The binder covered a largely hydrophobic face of a DDE-type integrase/transposase/recombinase from Actinomycetes, a surface built from β-strands and bordered by loops carrying charged residues.

Target sequence, possibly a single domain of the protein: GKVSYIAENLLNRNFTPDKPNIAWVSDVTEFRVCGTKVYLSPIMDLYDRTILSYELSLSPNTTFTAKSLRDAMSWHAPAEGLIVHTDQGFQYQHSSWKKLIEG

Starting design, a 94-residue minibinder: QRYLKVPIRISDGKKLVFKFPLKPANTEEEEEENLKKIAKEIAKVLKKYAKEYKGSKVDEQIKELVEIFDEESDKLSLIQLATYLIILGEILNQ

Structure prediction before any mutation:
């Protein structure tokens, strides 16, 4: 379907929207600095590859990923058609991000 | 022309935006070349800051960040490459 096609293109780096705030990507990155694991949740707009927001955490939970997404949405006010793709596929597409915004 | 743009805030209140040109890529090979070029530019930035902050309280953290990046950069997506600049900013803000 439409969601599956868009997700595949985002993974393959073939999708560049024709204007900002059509498609964002996030990928939680784990790294270790001086013996401590740190997790980073950045949000990037695929239109111009700008990092819109990010959040750090010492644990890989949904709180810091929701915060980075909420900050990006607050600062850039995307329309309801926004697609957000994560390393978990569709979990922030359409309905997931709307619940985050509304709740 | 598009750019990878990574805005960060430095502890002295300044804001930095790292920008790296991205060429259009129509094939997987062209995209891989873009990623390799970006990775090399990020490595230069990380090493520049390692030199600038030598002997400071964050010296070892930046050195370790450089080492990890040198080992892992070949495997990273564009957004993952950008995270190393974000982490640099967080180190500098301590």
């Amino acid at each position: 379907g439409k969601v599956s096609y868009i997700a595949e293109n985002l993974l393959n780096r073939n999708f560049t929207p024709d204007k900002p705030n059509i498609a964002w990507v996030s990928d939680v990155t784990e790294f270790r600095v001086c013996g401590t694991k740190v997790y980073l949740s950045p949000i990037m707009d695929l239109y111009d590859r700008t990092i819109l927001s990010y959040e750090l955490s010492l644990s890989p939970n949904t709180t810091f990923t929701a915060k980075s997404l909420r900050d990006a949405m607050s600062w850039h006010a995307p329309a309801e058609g926004l697609i957000v793709h994560t390393d978990q596929g569709f979990q922030y597409q359409h309905s997931s991000w709307k619940k985050l915004i509304e709740g | 022309q598009r750019y990878l743009k990574v805005p960060i805030r430095i502890s002295d209140g300044k804001k930095l935006v790292f920008k790296f040109p991205l060429k259009p890529a129509n094939t997987e090979e062209e995209e891989e070349e873009n990623l390799k070029k970006i990775a090399k530019e990020i490595a230069k930035v990380l090493k520049k800051y390692a030199k600038e902050y030598k002997g400071s309280k964050v010296d070892e953290q930046i050195k370790e960040l450089v080492e990890i990046f040198d080992e892992e950069s070949d495997k990273l997506s564009l957004i993952q490459l950008a995270t190393y600049l974000i982490i640099l900013g967080e180190i500098l803000n301590q």

At the outset, the binder's third helix lay across target residues including F31, L40, P42, M44, I51 and Y54. Its second helix met target V33 and C34, and its first strand paired with the backbone of target R49 and I51.

All structures and effects here were computed, and none was confirmed by experiment. Each mutant was built on and compared with the best design up to that point, called the reference.

## Mutant 1: L22D and S77R

Applied to the starting binder, L22D and S77R were predicted to be highly detrimental to binding. Both positions were in binder loops, where L22 had rested against target R49 and S77 had grazed target D27. On paper, each substitution offered an opposite charge to its neighbor, but the mutant could not be placed reliably on the target, so there was no evidence of either salt bridge. The two effects could not be separated, and the starting design remained the reference.

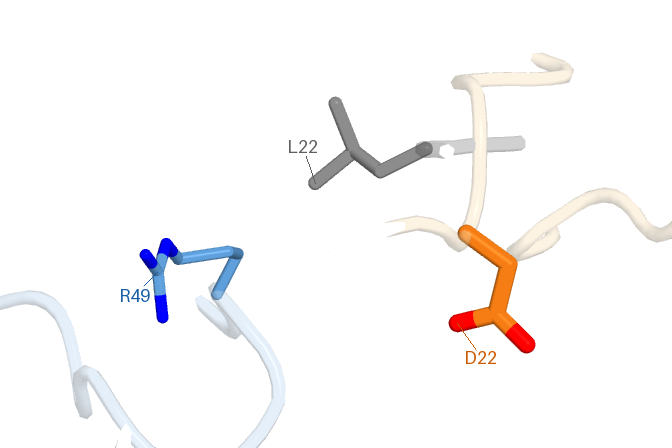
L22D near target R49, with the mutant overlaid on the earlier design's pose, the old side chain in gray, the new one in orange and target residues in blue. Here and below, any dashes link polar atoms that lie close in one sampled model; the text follows the consensus of the predictions, so the two can differ.

## Mutant 2: E64D

The computed result for E64D was tighter binding. In the binder's second helix, E64 had leaned on target V33 and hydrogen bonded to the backbone of C34. Aspartate kept that bond and lay against C34 instead. Being one methylene shorter, it may have made the same bond with less flexibility to give up. E64D was carried forward.

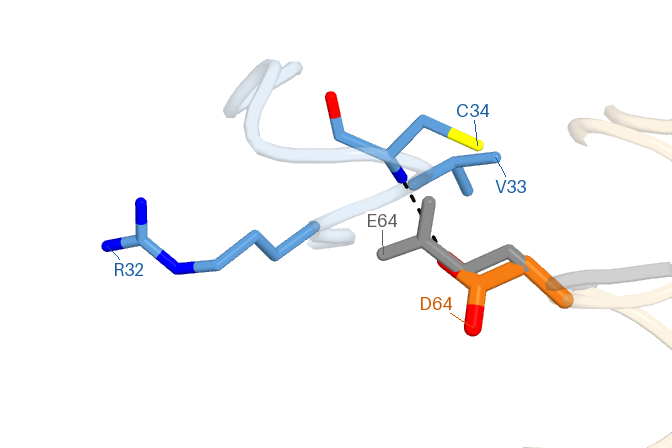
E64D beside target R32, V33 and C34.

## Mutant 3: L4I and I86R

With L4I and I86R, the binder's predicted hold on the target loosened sharply. L4, in the first strand, had only brushed target M44 and R49, whereas I86, in the third helix, had sat against L40 and Y54. No dependable complex emerged for the mutant. Forcing a charge into a hydrophobic patch seemed the likelier problem, but L4I could have contributed. Both were dropped.

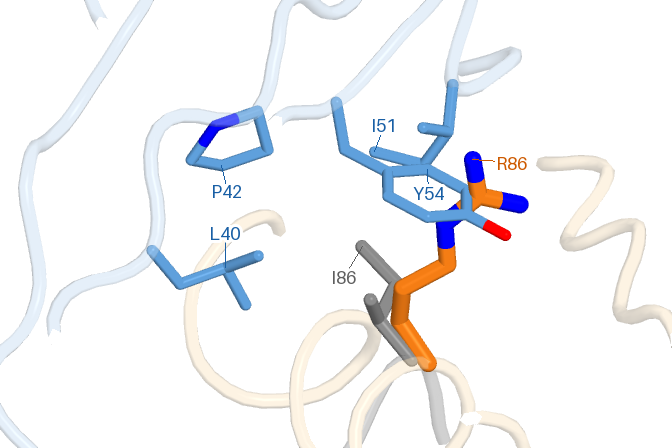
I86R overlaid on the earlier design's pose, with target L40, P42, I51 and Y54.

## Mutant 4: I10L and I86L

Together, I10L and I86L were predicted to benefit binding. Position 10, in the first strand, had no consistent contact with the target as either residue. L86 kept the contacts with target L40 and Y54 and also reached I51. Elsewhere, binder E90 settled against Y54 and hydrogen bonded to it, and binder E31 regained a salt bridge with target R13 seen in the starting design.

Leucine suits helices and branches farther from the backbone than isoleucine, which may have improved the fit at 86. Neither substitution was tested alone, however, and both entered the reference.

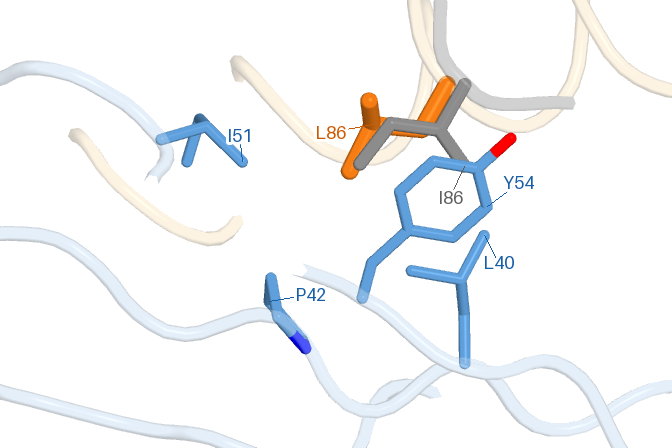
I86L among target L40, P42, I51 and Y54.

## Mutant 5: L78W and I79S

Binding was computed to be much weaker with L78W and I79S, both in the third helix. W78 touched the same target residues as the leucine had, M44 and R49. I79 had covered V25, S26, P42 and M44, but serine retained only M44 and added a hydrogen bond to D27. Binder Q80 lost its own bond to D27, binder T83 came away from P42, and binder E31 switched its salt bridge from R13 to R49.

A small polar residue was probably a poor trade for the nonpolar coverage of I79, though the bulky tryptophan might also have shifted the helix. The pair was discarded.

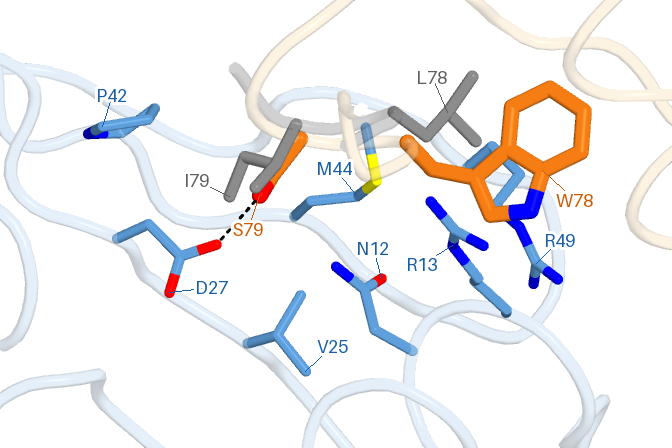
L78W and I79S, with target residues including V25, D27, P42, M44 and R49.

## Mutant 6: I87V

With I87V, the modelled grip on the target slackened considerably. Isoleucine at this third-helix position had touched both target F31 and L40, while valine reached only F31. Removing a single carbon apparently left the hydrophobic space between them underfilled. The reference kept I87.

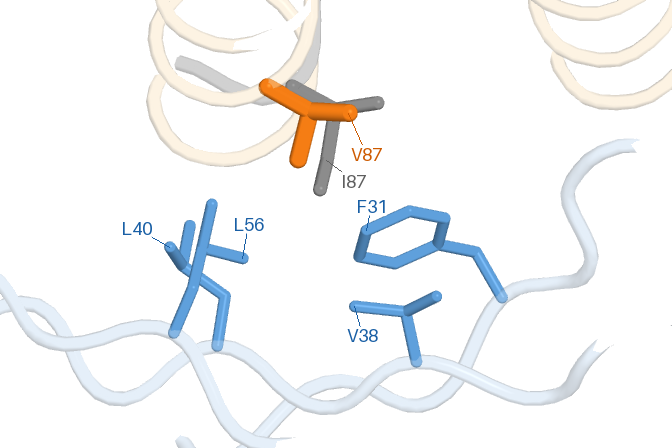
I87V facing target F31, V38, L40 and L56.

## Mutant 7: P7Q

In this binder, P7Q was predicted to be detrimental to binding. The proline, in the first strand, had made light contact with target I51. Glutamine found no lasting partner, and the neighboring binder V6 also lost touch with I51. Proline restricts the backbone, so it may have helped hold this stretch against the target. P7 stayed.

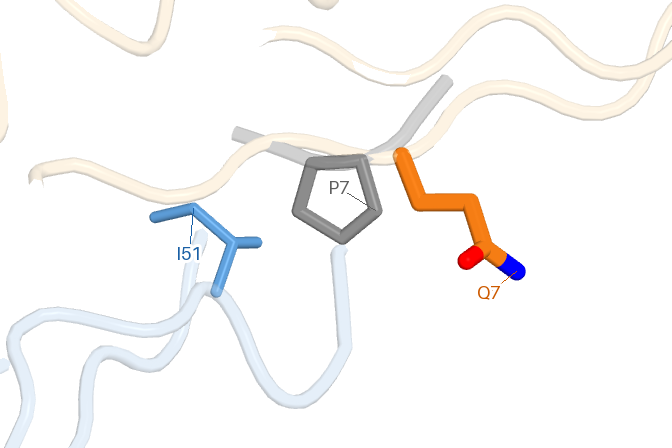
P7Q next to target I51.

## Mutant 8: S77A

The calculation for S77A gave far weaker binding. The serine, in the loop just before the third helix, had only skimmed target D27, yet the alanine mutant had no trustworthy placement on the target. So faint a contact did not explain the result. Serine often caps the start of a helix, and losing such a cap would also fit the outcome of mutant 1, though this was only an inference. S77 was retained.

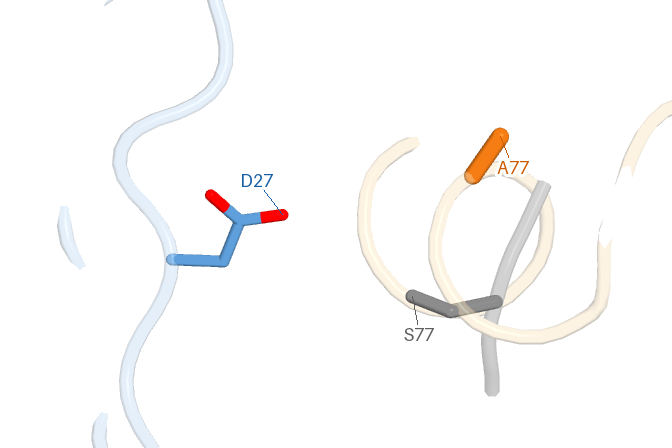
S77A near target D27, overlaid on the earlier design's pose.

## Mutant 9: L4F and E90N

With L4F and E90N, the binder's hold was predicted to loosen greatly. L4 had been at the fringe of target M44 and R49, and E90, late in the third helix, had lain against Y54 and hydrogen bonded to it. The mutant's binding mode was too uncertain to read. Asparagine might have been too short to reach Y54, or phenylalanine might have disturbed the binder's strand. Neither was kept.

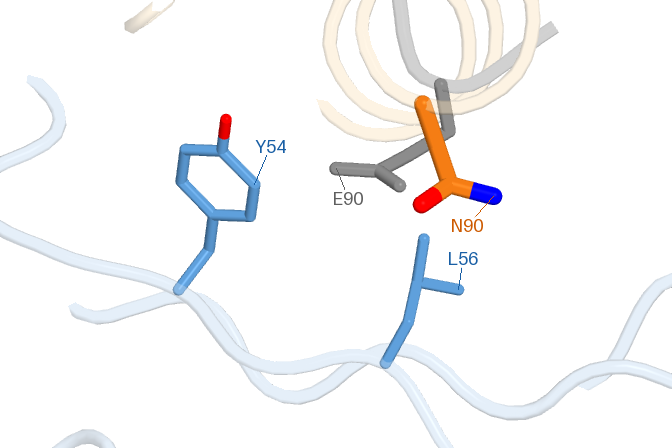
E90N with target Y54 and L56.

## Mutant 10: E28K

On its own, E28K was predicted to be very harmful to binding. E28, in the first helix, had been marginally in touch with target R13, and the lysine mutant could not be positioned with any confidence. Reversing the charge beside an arginine plausibly turned attraction into repulsion, although the slight original contact hardly accounted for so large an effect. The reference was unchanged.

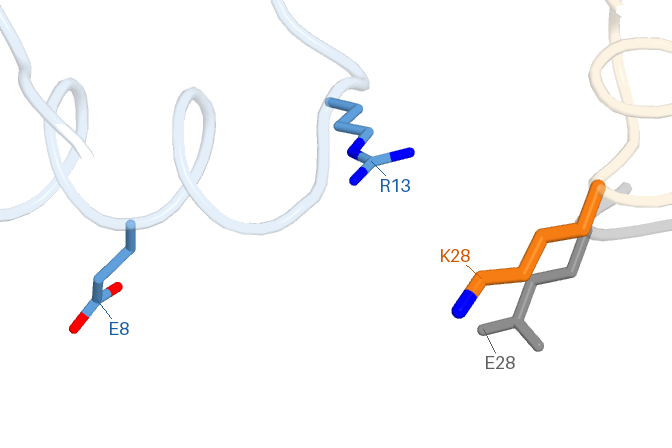
E28K near target E8 and R13.

## Mutant 11: I87F

For I87F, the computed outcome was stronger binding. Where isoleucine had touched target F31 and L40, the ring spread across F31, V33, V38 and L56. Binder L65 also came onto F31 and binder T83 formed a hydrogen bond with T29, while binder D64 lost its close fit against C34.

Valine, isoleucine and phenylalanine thus ranked in order of size, suggesting a hydrophobic hollow with room to fill. F87 joined the reference.

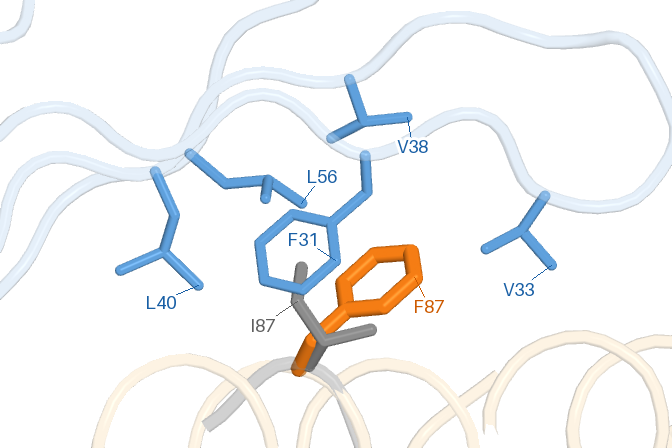
I87F among target F31, V33, V38, L40 and L56.

## Mutant 12: T83S

With T83S, the predicted hold on the target tightened. In the middle of the third helix, threonine had hydrogen bonded to target T29 and touched T29, F31, L40 and P42. Serine kept only the interactions with T29, and binder Q80 lost its hydrogen bond to D27. These losses did not explain an improvement. Possibly removing the methyl group eased crowding one turn from the new F87 while preserving the hydroxyl. T83S was adopted.

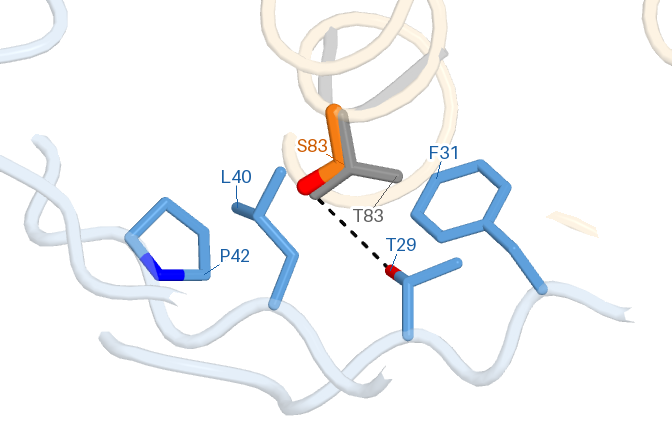
T83S with target T29, F31, L40 and P42.

## Mutant 13: S83A

Applied to the new reference, S83A was predicted to be strongly detrimental to binding. Alanine touched target T29 and L40 but could not hydrogen bond to T29. The losses extended to other binder residues, with L65 leaving target F31, I68 leaving V33 and I79 leaving V25. Small size alone was evidently not enough, and the hydroxyl shared by serine and threonine may have helped seat the helix. S83 stayed.

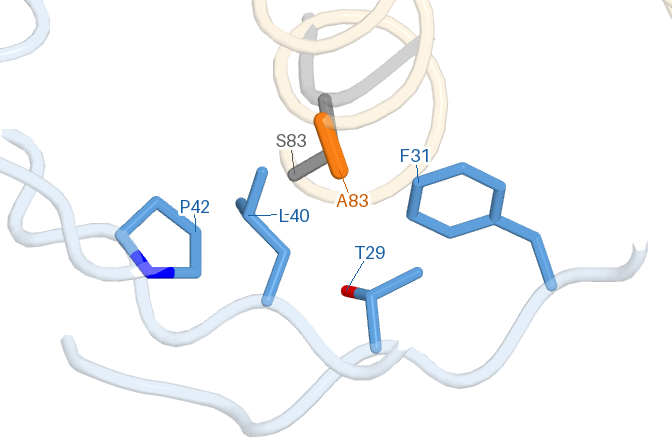
S83A with target T29, F31, L40 and P42.

## Mutant 14: I68Q and Q80K

Tighter binding was computed for I68Q with Q80K. In the second helix, I68 had lain against target R32 and V33. Glutamine contacted F31 and R32 and hydrogen bonded to the backbone of E30 and R32, something isoleucine's side chain cannot do. K80, in the third helix, touched D27 as Q80 had, with complementary charge but no modelled salt bridge.

Binder E72 gained a salt bridge with target R32, and F87 reached L40. In exchange, binder K5 lost its salt bridge with D48, Q61 left V33, and S83 lost its bond to T29, so that bond was not indispensable in this setting. Satisfying the exposed edge of a target strand was a plausible source of the gain, but the substitutions were not separated. Both were carried forward.

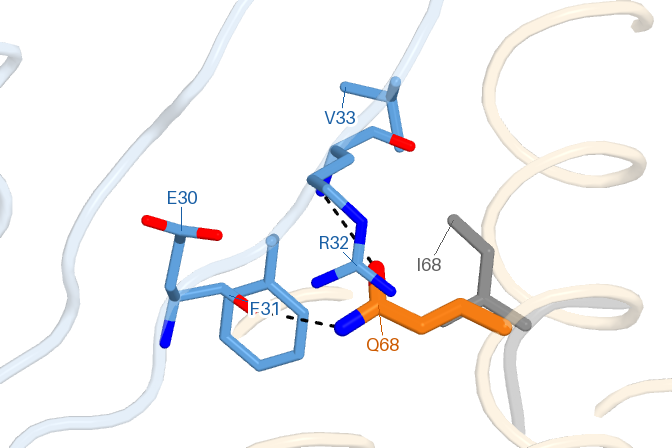
I68Q alongside target E30, F31, R32 and V33.

## Mutant 15: R2M

With R2M, the binder's predicted hold was essentially unchanged. R2, in the N-terminal loop, had touched target T16 while sitting near the like charge of R49. Methionine removed that charge and lay against R49, but gave up T16. The changes may have cancelled, or this end of the chain may have mattered little. The reference kept R2.

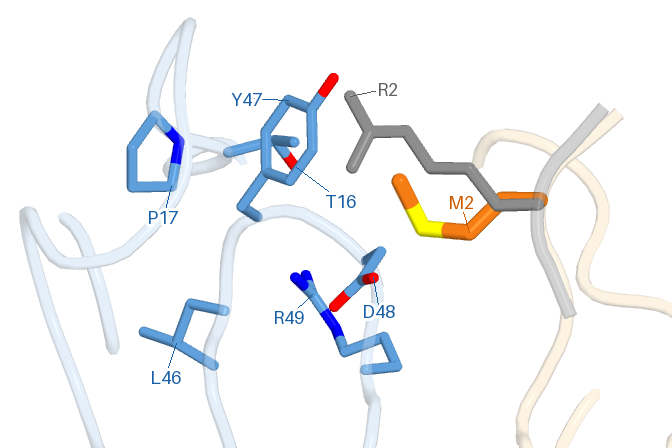
R2M near target T16, Y47, D48 and R49.

## Mutant 16: K75G

K75G was predicted to be about neutral for binding. Neither lysine nor glycine at this binder loop position made a persistent contact with the target, consistent with the lack of effect. It was not adopted.

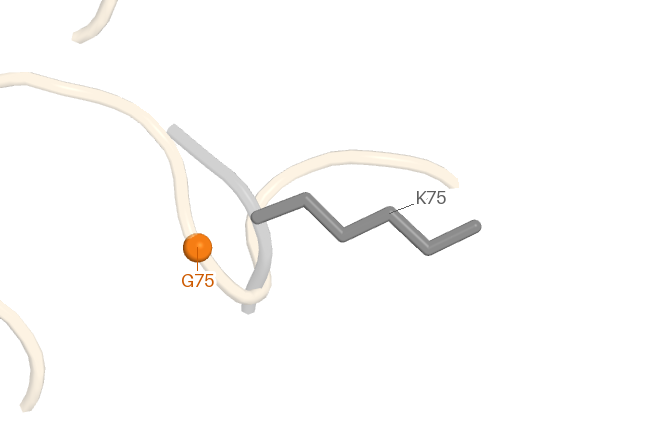
K75G, with no target residue close enough to be drawn.

## The final design and what the target favored

The best design was mutant 14, carrying I10L, E64D, I68Q, Q80K, T83S, I86L and I87F. Its interface was modelled with confidence, and it was predicted to bind far better than the starting design.

Final sequence: QRYLKVPIRLSDGKKLVFKFPLKPANTEEEEEENLKKIAKEIAKVLKKYAKEYKGSKVDEQIKDLVEQFDEESDKLSLIKLASYLLFLGEILNQ

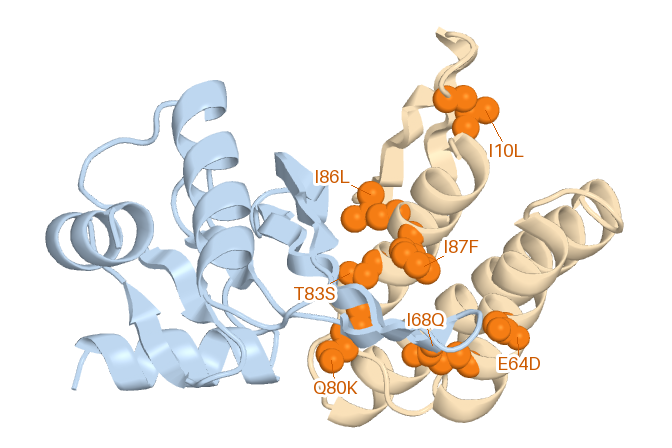
The final complex, with the target in pale blue, the binder in pale orange and the side chains that differ from the start as orange spheres.

The predictions favored a mostly hydrophobic third helix as the center of the interface. Binder position 87 did best with a large aromatic residue against target F31, V33, V38, L40 and L56, and position 83 with a small hydroxyl-bearing residue near T29. The best design also had aliphatic side chains at 78, 79 and 86, covering target V25, L40, P42, M44, I51 and Y54, although these positions were only changed in double mutants.

Around that center, the predictions favored polar groups able to reach the target's backbone: a short acid at binder 64 for C34 and, tested only alongside K80, glutamine at 68 for E30 and R32. Binder glutamates at 31, 72 and 90 paired with target R13, R32 and Y54, respectively.

The changes to avoid, by these predictions, were shrinking 87, removing the hydroxyl at 83 or 77, replacing P7 with glutamine and putting a positive charge at 28 near target R13. Less certainly, they also argued against polar or charged residues at 79 and 86, where the binder met the target's hydrophobic face.